# Nanobody design against a Bacillota ubiquinone methyltransferase

The nanobody covers a patch of strands and loops where glutamates lie beside tyrosines, an isoleucine and accessible backbone. This surface belongs to the bifunctional 3-demethylubiquinone-9 3-methyltransferase/2-octaprenyl-6-hydroxy phenol methylase from Bacillota. Every structure and outcome here is predicted; none is measured.

Target: MSFNCPYFIDEFTQFVQSLKVKTALEVGYGSGELVEALHQAGIEAEGIDKSTELSNNKQAEYLYNVPWEDFIPTKKYDLVYSSGVIEHYLFSSEMNEFLKKITSFSKKYILTIAPNKNCIAYMNAKAKTTAPWKDELDFTPESLATIHDLAGLTVKQSGAMAAEWPRRFGPEPSEPYLVYCLAAASKATPKTAK

Starting nanobody: QVQLQESGGGLVQAGGSLRLSCAASGNSYSLNYLGWYRQAPGKEREFVAAIRLSGKTEYADSVKGRFTISRDNAKNTVYLQMNSLKPEDTAVYYCASISSGYWGQGTQVTVSS

Predicted starting complex, target first:
């Protein structure tokens, strides 16, 4: 089950609408809530995930049970995006392989979304858990942008999202829970990290 | 568990026609989005055609106008009618459950000049 809050879903949908894209692919769709929201906004959105365990609609025609490593798309998409995925790749080679592969699915934009290292409420909750996500990577807008630049992508924009989300951790004002990087899909060779 | 069994491949002269069949079984989810991919020797597997349960179809640009995908939902069978065949259509053709990532064993199509 995804824990996306309603305000983030609306914020994400408006952001994607501003990109003027007709088609989108989510890599790691989880509950399917973001794909469904884009559908309702008139965008032809689809999703892939290695597991359907968290899916709210296991029968949806536009959600596929395929890991990204094995996916051979029927078309290229205007936007390829992921939320809650890139932080799992602890080694730069895995992260670069992920970015390279999902970029091959896109003809215009790549959008990645991950937890914000500057969200203290989230970082405190993470420090207290023994769950496997304790060891996932954390990003700032700048570090996420740098990863995309090193992968050979042209970064268009990076920043923070989900300003209302920290209510899951407490009522105090905080840095937004999520960071994002929007990049143009590139045919340039990925740069090698030093 | 998804099972996909292709048939109908063979040798045909350029300009000729073949009809491939894929008998599919599995849960309803795995049968929602079916298609054909192909792989020529030394090349990567590529998309050919797909069809959703609703009947909506998609085609690779290289086959538009020559190939027609259809399905019989009562028999859970998908067909690929291949007309105006060219030597570059020579490949192993795989039926796939696109929604679940499963592949059949493949059937060879060879188009002679």
């Amino acid at each position: 089950m995804s824990f996306n809050c309603p305000y983030f879903i609306d914020e994400f949908t408006q952001f994607v609408q501003s990109l003027k894209v007709k088609t989108a692919l989510e890599v790691g769709y989880g509950s399917g809530e973001l794909v469904e929201a884009l559908h309702q906004a008139g965008i032809e959105a689809e999703g892939i995930d290695k597991s359907t365990e968290l899916s709210n609609n296991k029968q949806a025609e536009y959600l596929y049970n395929v890991p990204w490593e094995d996916f051979i798309p029927t078309k290229k998409y205007d936007l390829v995006y992921s939320s809650g995925v890139i932080e799992h790749y602890l080694f730069s080679s895995e992260m670069n392989e992920f970015l390279k592969k999902i970029t091959s699915f896109s003809k215009k934009y790549i959008l990645t979304i991950a937890p914000n290292k500057n969200c203290i409420a989230y970082m405190n909750a993470k420090a207290k858990t023994t769950a496997p996500w304790k060891d996932e990577l954390d990003f700032t807008p700048e570090s996420l942008a740098t990863i995309h630049d090193l992968a050979g992508l042209t970064v268009k924009q990076s920043g923070a999202m989900a300003a209302e989300w920290p209510r899951r951790f407490g009522p105090e004002p905080s840095e937004p829970y999520l960071v994002y990087c929007l990049a143009a899909a590139s045919k340039a060779t990925p740069k090698t990290a030093k | 568990q998804v099972q996909l069994q292709e048939s109908g491949g063979g040798l045909v002269q350029a300009g000729g026609s073949l009809r491939l069949s894929c008998a599919a079984s599995g849960n309803s989810y795995s049968l929602n989005y079916l298609g054909w991919y192909r792989q020529a020797p030394g090349k990567e597997r590529e998309f050919v055609a797909a069809i959703r349960l609703s009947g909506k179809t998609e085609y690779a640009d290289s086959v538009k106008g020559r190939f027609t995908i259809s399905r019989d939902n009562a028999k859970n069978t998908v067909y690929l009618q291949m007309n105006s065949l060219k030597p570059e259509d020579t490949a192993v053709y795989y039926c796939a459950s696109i929604s679940s990532g499963y592949w059949g064993q493949g059937t060879q199509v060879t188009v002679s000049s």

Numbering is sequential along each chain, rather than by antibody convention, and residues are the binder's unless marked as the target's. Each mutant is built on and compared with the incumbent, the best design so far.

## Y to W at position 33, I to E at position 98

Y33 in CDR1 rests against target Y64 and hydrogen-bonds to target T74. I98 in CDR3 grazes both, plus target V66. The mutant ranks far lower, with no reliable pose. A bulkier ring may not fit, or a charge may be unwelcome here.

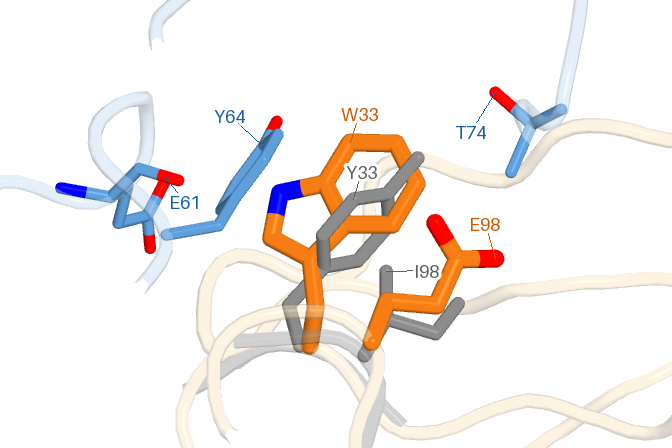
Swaps to W33 and E98 overlaid on the incumbent's pose, with old side chains gray, new ones orange and target E61, Y64 and T74 blue. Here and below, any dashes link polar atoms that lie close in one sampled model; a bond that most other predictions lack is treated as absent in the text.

## S to T at position 28, R to Y at position 52

S28 in CDR1 brushes target Q59. R52 in CDR2 forms a salt bridge with target E46 and hydrogen-bonds to the target's Y64 and E61 backbone. Computed binding drops sharply, and placement becomes uncertain. Tyrosine probably cannot reproduce arginine's fan of hydrogen bonds, though neither swap is isolated.

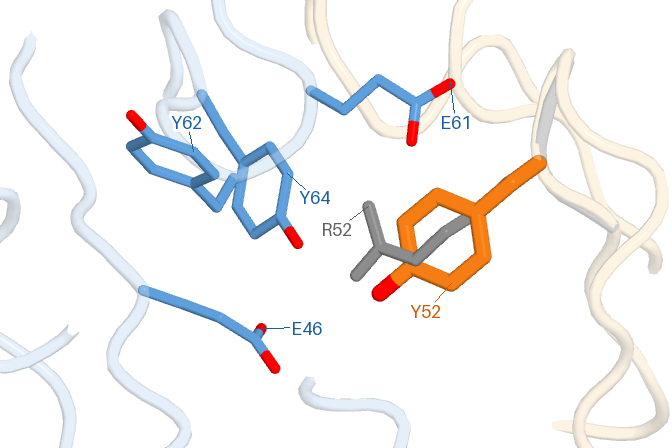
The swap to Y52 overlaid on the incumbent's pose, near target E46, E61, Y62 and Y64.

## Y to W at position 33, L to I at position 53

Y33 spans target Y64 and T74, while L53 in CDR2 has no lasting partner. The pair is predicted to diminish binding greatly. No dependable pose emerges, and suspicion falls on W33, which the first mutant shares.

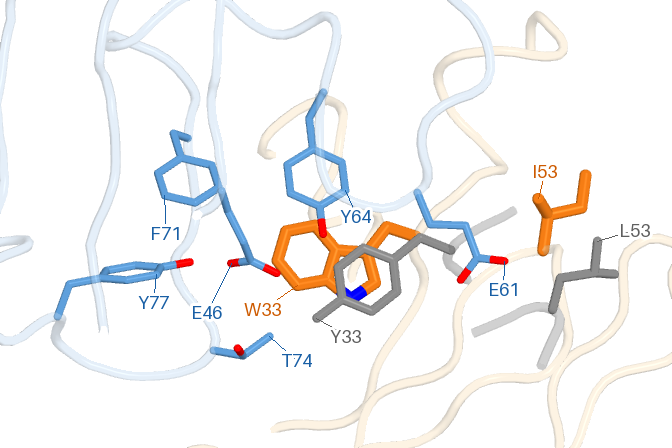
Swaps to W33 and I53, with target E61, Y64 and T74.

## R to T at position 52, I to P at position 98

R52 links target E46, E61 and Y64, and I98 lies lightly against that same tyrosine. This mutant ranks much lower and cannot be placed confidently. Threonine is probably too short for arginine's contacts, and proline may distort CDR3.

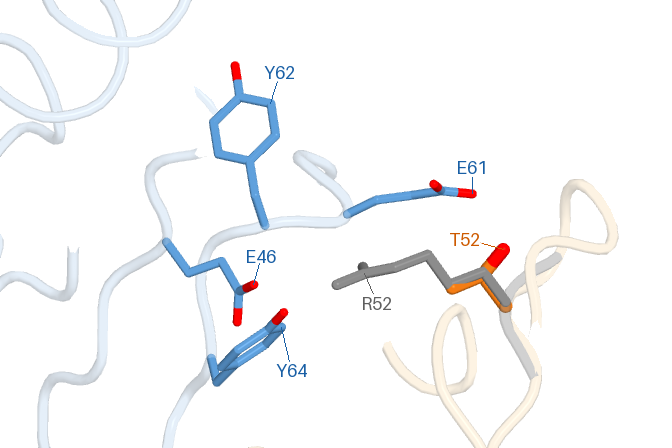
The swap to T52 overlaid on the incumbent's pose, near target E46, E61 and Y64.

## S to W at positions 54 and 100

S54 in CDR2 makes no steady contact, and S100 in CDR3 skims target N65 and V66. Computed binding goes far down, leaving no trustworthy pose. The added bulk might disturb the backbone hydrogen bond between S99 and target N65.

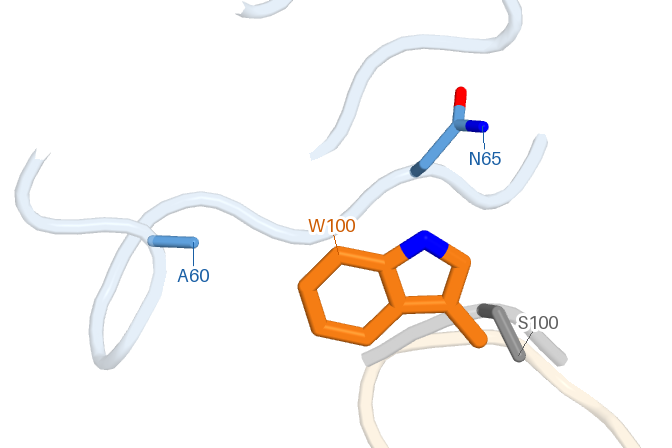
The swap to W100, with target A60 and N65.

## A to P at position 50, R to K at position 52

A50 in CDR2 just reaches target T74, while R52 engages target E46, E61 and Y64. The result ranks far lower, its placement unresolved. Keeping the charge is not enough here: proline may strain the backbone, or lysine may lack arginine's geometry.

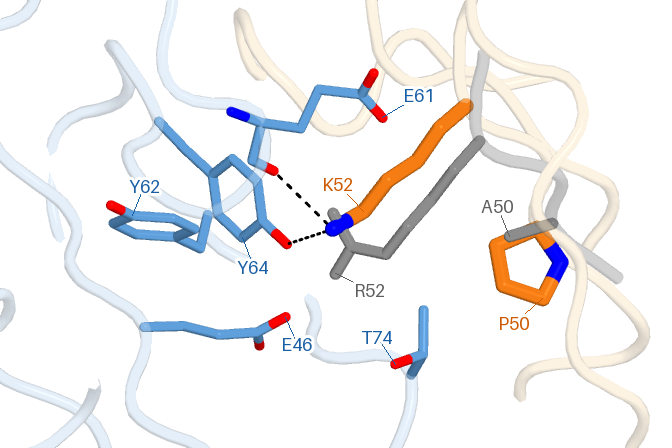
Swaps to P50 and K52, with target E46, E61, Y64 and T74.

## Y to V at position 33, I to M at position 98

Both Y33 and I98 face target Y64 and T74, the isoleucine only loosely. Predicted binding falls steeply, and no convincing complex forms. Valine plausibly leaves a gap where the ring sits, although methionine may contribute.

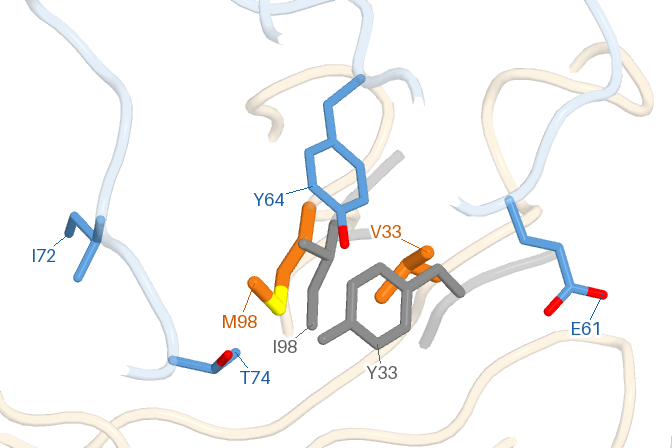
Swaps to V33 and M98, with target Y64, I72 and T74.

## Y to F at position 29, L to K at position 53

Y29 in CDR1 leans on target Q59 and N65 and hydrogen-bonds to the backbone of target L63 and N65. L53 has no regular contact. Computed binding is essentially unchanged, so the incumbent stays.

F29 lies against target L63, Y64 and N65. Target E61 gains packing from N32 and R52, a hydrogen bond from S54 and a light touch from K53, while Y33 loses its bond to target T74. The new contacts may offset the lost hydrogen bonds.

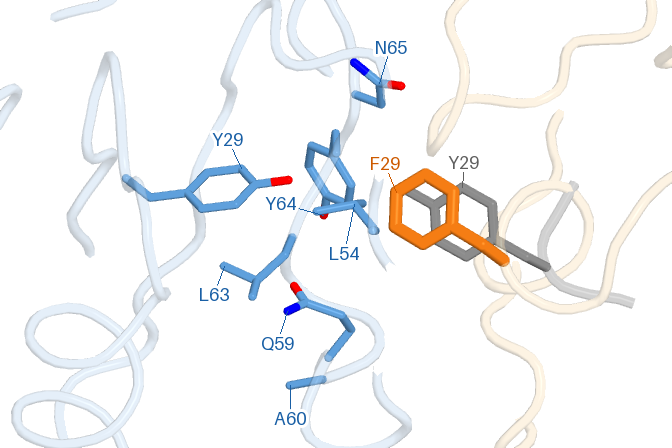
The swap to F29, with target Q59, L63, Y64 and N65.

## Y to H at position 29, R to K at position 52

Y29 bonds to the target backbone at L63 and N65, and R52 to target E46, E61 and Y64. The mutant ranks lower.

H29 only grazes target K58, L63 and N65. K52 keeps the hydrogen bonds and packs against target E61, but lacks the salt bridge. S54 gains a bond to target E61, and framework R45 leaves target I72. Histidine's looser fit is a plausible cause, inseparable here from the lysine.

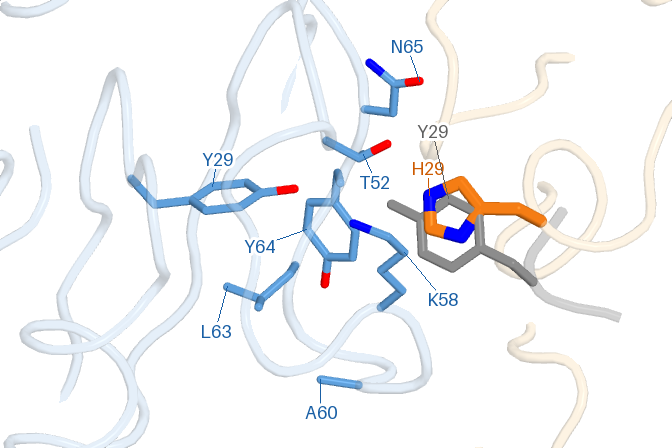
The swap to H29, with target K58, L63 and N65.

## N to Y at position 32, Y to R at position 33

N32 in CDR1 brushes target Q59 and E61, and Y33 contacts target Y64 and T74. These swaps are predicted to diminish binding severely, with no reliable pose. Arginine may be a poor substitute for ring packing, and Y32 could add crowding.

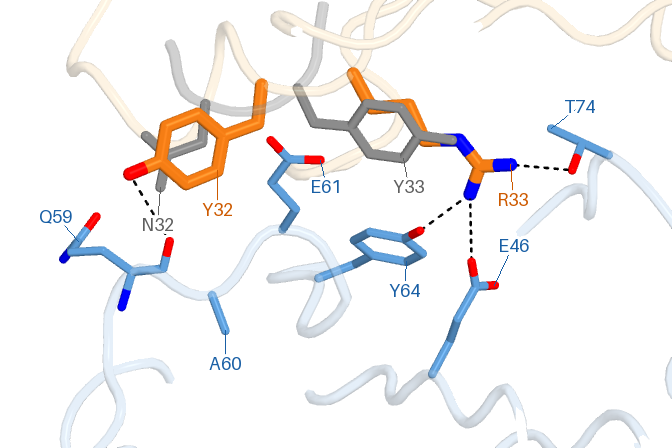
Swaps to Y32 and R33, with target Q59, E61, Y64 and T74.

## N to L at position 32, L to H at position 53

N32 has only glancing contact with target Q59 and E61, and L53 has no steady partner. Computed binding goes up, and this mutant becomes the incumbent.

L32 packs against target E61, H53 finds no lasting contact, and E58 loses its hydrogen bond to target T74. Glutamate's carbon stem can support a nonpolar neighbor, which may explain the gain, though H53 could act indirectly.

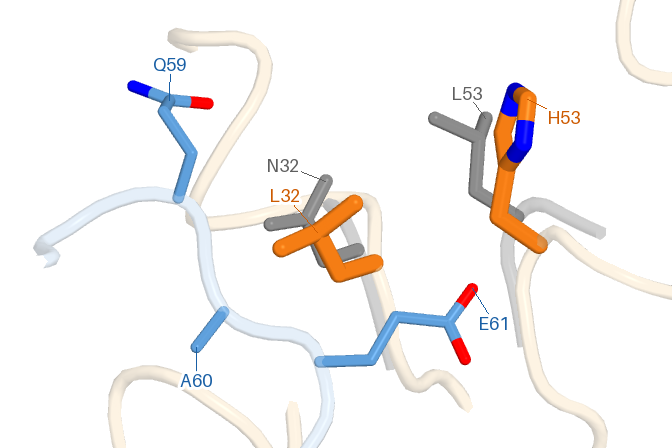
Swaps to L32 and H53, with target Q59, A60 and E61.

## R to F at position 52, S to H at position 100

R52 now rests on target Y62 besides bonding to target E46, E61 and Y64. S100 skims target N65 and V66. The pair ranks far lower and yields no credible placement. Phenylalanine's side chain cannot donate hydrogen bonds, a likely cost whatever H100 does.

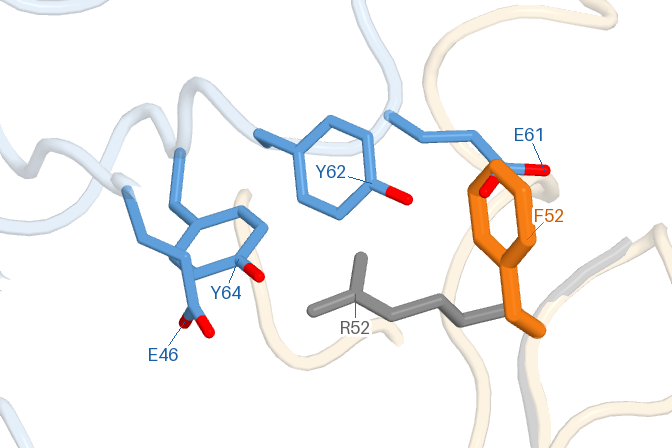
The swap to F52 overlaid on the incumbent's pose, near target E46, E61, Y62 and Y64.

## S to I at position 28, L to N at position 32

S28 has no steady contact in the incumbent, while L32 sits against target E61. Computed binding plunges, and the pose is uncertain. Losing leucine's packing may matter, but the starting design tolerates N32, so I28 or the combination with H53 probably contributes.

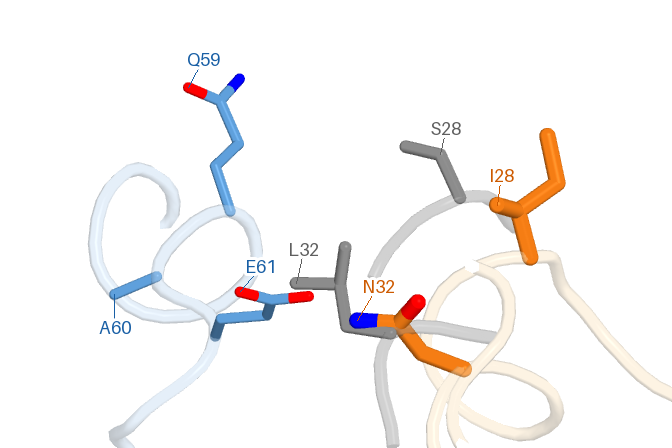
Swaps to I28 and N32, with target Q59, A60 and E61.

## Y to R at position 29, L to R at position 32

Y29 bonds to the backbone of target L63 and N65, and L32 leans on target E61. The mutant ranks much lower. R29 finds no stable partner and R32 scarcely reaches target E61, although E58 regains its bond to target T74. Positive charge apparently cannot replace a close fit.

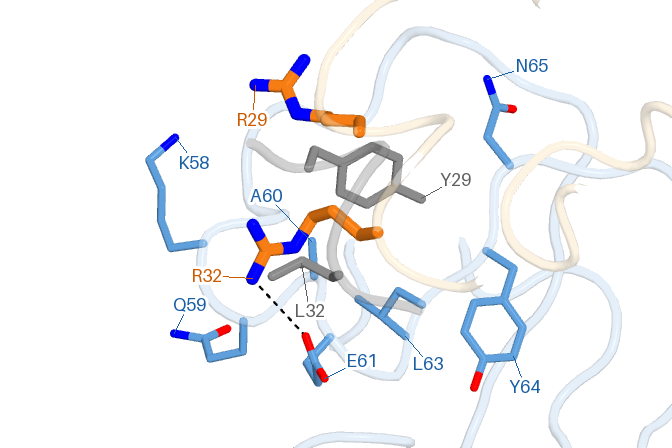
Swaps to R29 and R32, with target E61, L63 and N65.

## E to D at position 58, Y to N at position 102

E58 in CDR2 forms a salt bridge with target K75 but lies near the like charge of target E44. Y102 in CDR3 has no consistent contact. The swaps are predicted to boost binding, and both carry forward.

Neither new residue touches the target steadily, while S54 gains a hydrogen bond to target E61. The shorter acid may relieve enough repulsion to outweigh the lost salt bridge. The contacts do not explain any effect of N102.

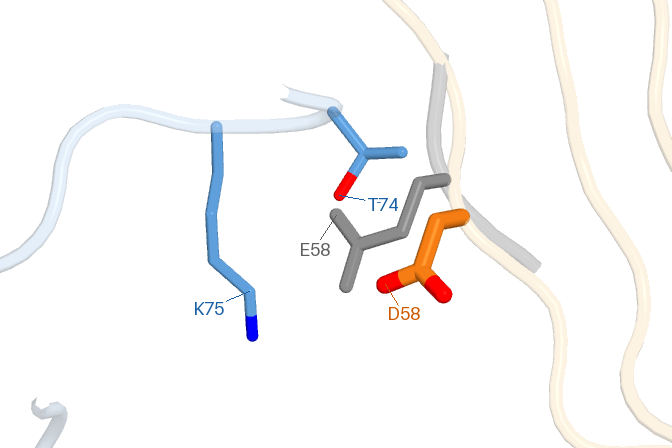
The swap to D58, with target T74 and K75.

## L to M at position 32, S to T at position 54

L32 covers target A60 and E61, and S54 hydrogen-bonds to that glutamate. This mutant ranks higher and takes over as incumbent.

M32 keeps both partners, T54 only brushes target E61, and H53 now packs against it. R52 loses its packing there and its salt bridge to target E46, and K56 loses its bridge to target E44. Flexible methionine may fit this loop better, but the contacts do not clearly explain the gain.

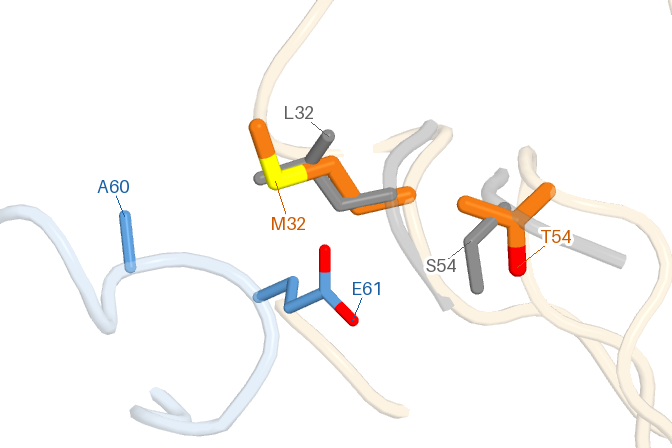
Swaps to M32 and T54, with target A60 and E61.

## M to H at position 32, I to W at position 98

M32 lies on target A60 and E61, and I98 now packs against target Y64. Computed binding goes down sharply, with no dependable pose. Histidine may be too polar for its site, or tryptophan too large.

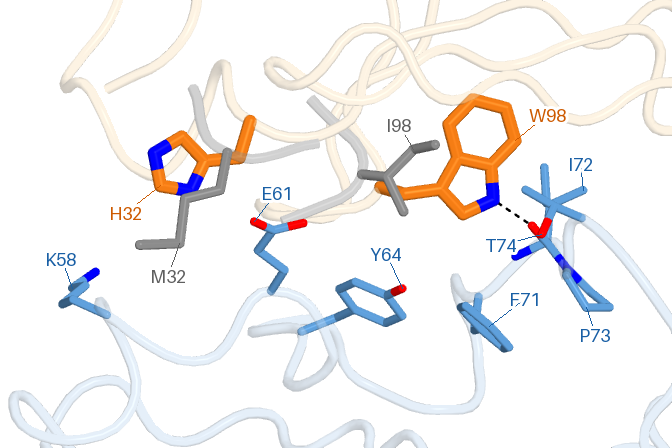
Swaps to H32 and W98, with target E61, Y64, I72 and T74.

## The final design and what the target wants

The best design carries M32, H53, T54, D58 and N102. It ranks far higher than the start, and its interface is confidently predicted.

Final nanobody: QVQLQESGGGLVQAGGSLRLSCAASGNSYSLMYLGWYRQAPGKEREFVAAIRHTGKTDYADSVKGRFTISRDNAKNTVYLQMNSLKPEDTAVYYCASISSGNWGQGTQVTVSS

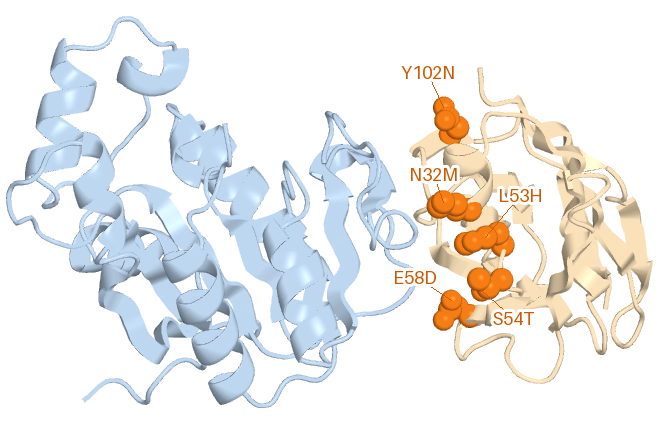
The final complex, with the target pale blue, the binder pale orange and side chains that differ from the start as orange spheres.

The predictions favor surrounding target Y64 with Y33's ring, I98's aliphatic side chain and a hydrogen bond from R52. Y29, R52 and S99 bond to target backbone, and phenylalanine appears tolerable at position 29. The framework also carries the interface: Y37, R45 and W103 meet target I72, and F47 meets target T74, though no swap tests them.

They also favor a flexible nonpolar residue, leucine or methionine, at position 32 against target A60 and E61, and possibly a shorter acid at 58. The salt bridges to target E44, E46 and K75 appear dispensable.

Every swap comes paired, so individual effects remain inferences. With that caution, the predictions favor leaving Y33, R52, I98 and S100 alone, and avoiding histidine or arginine at 29 and large polar side chains at 32.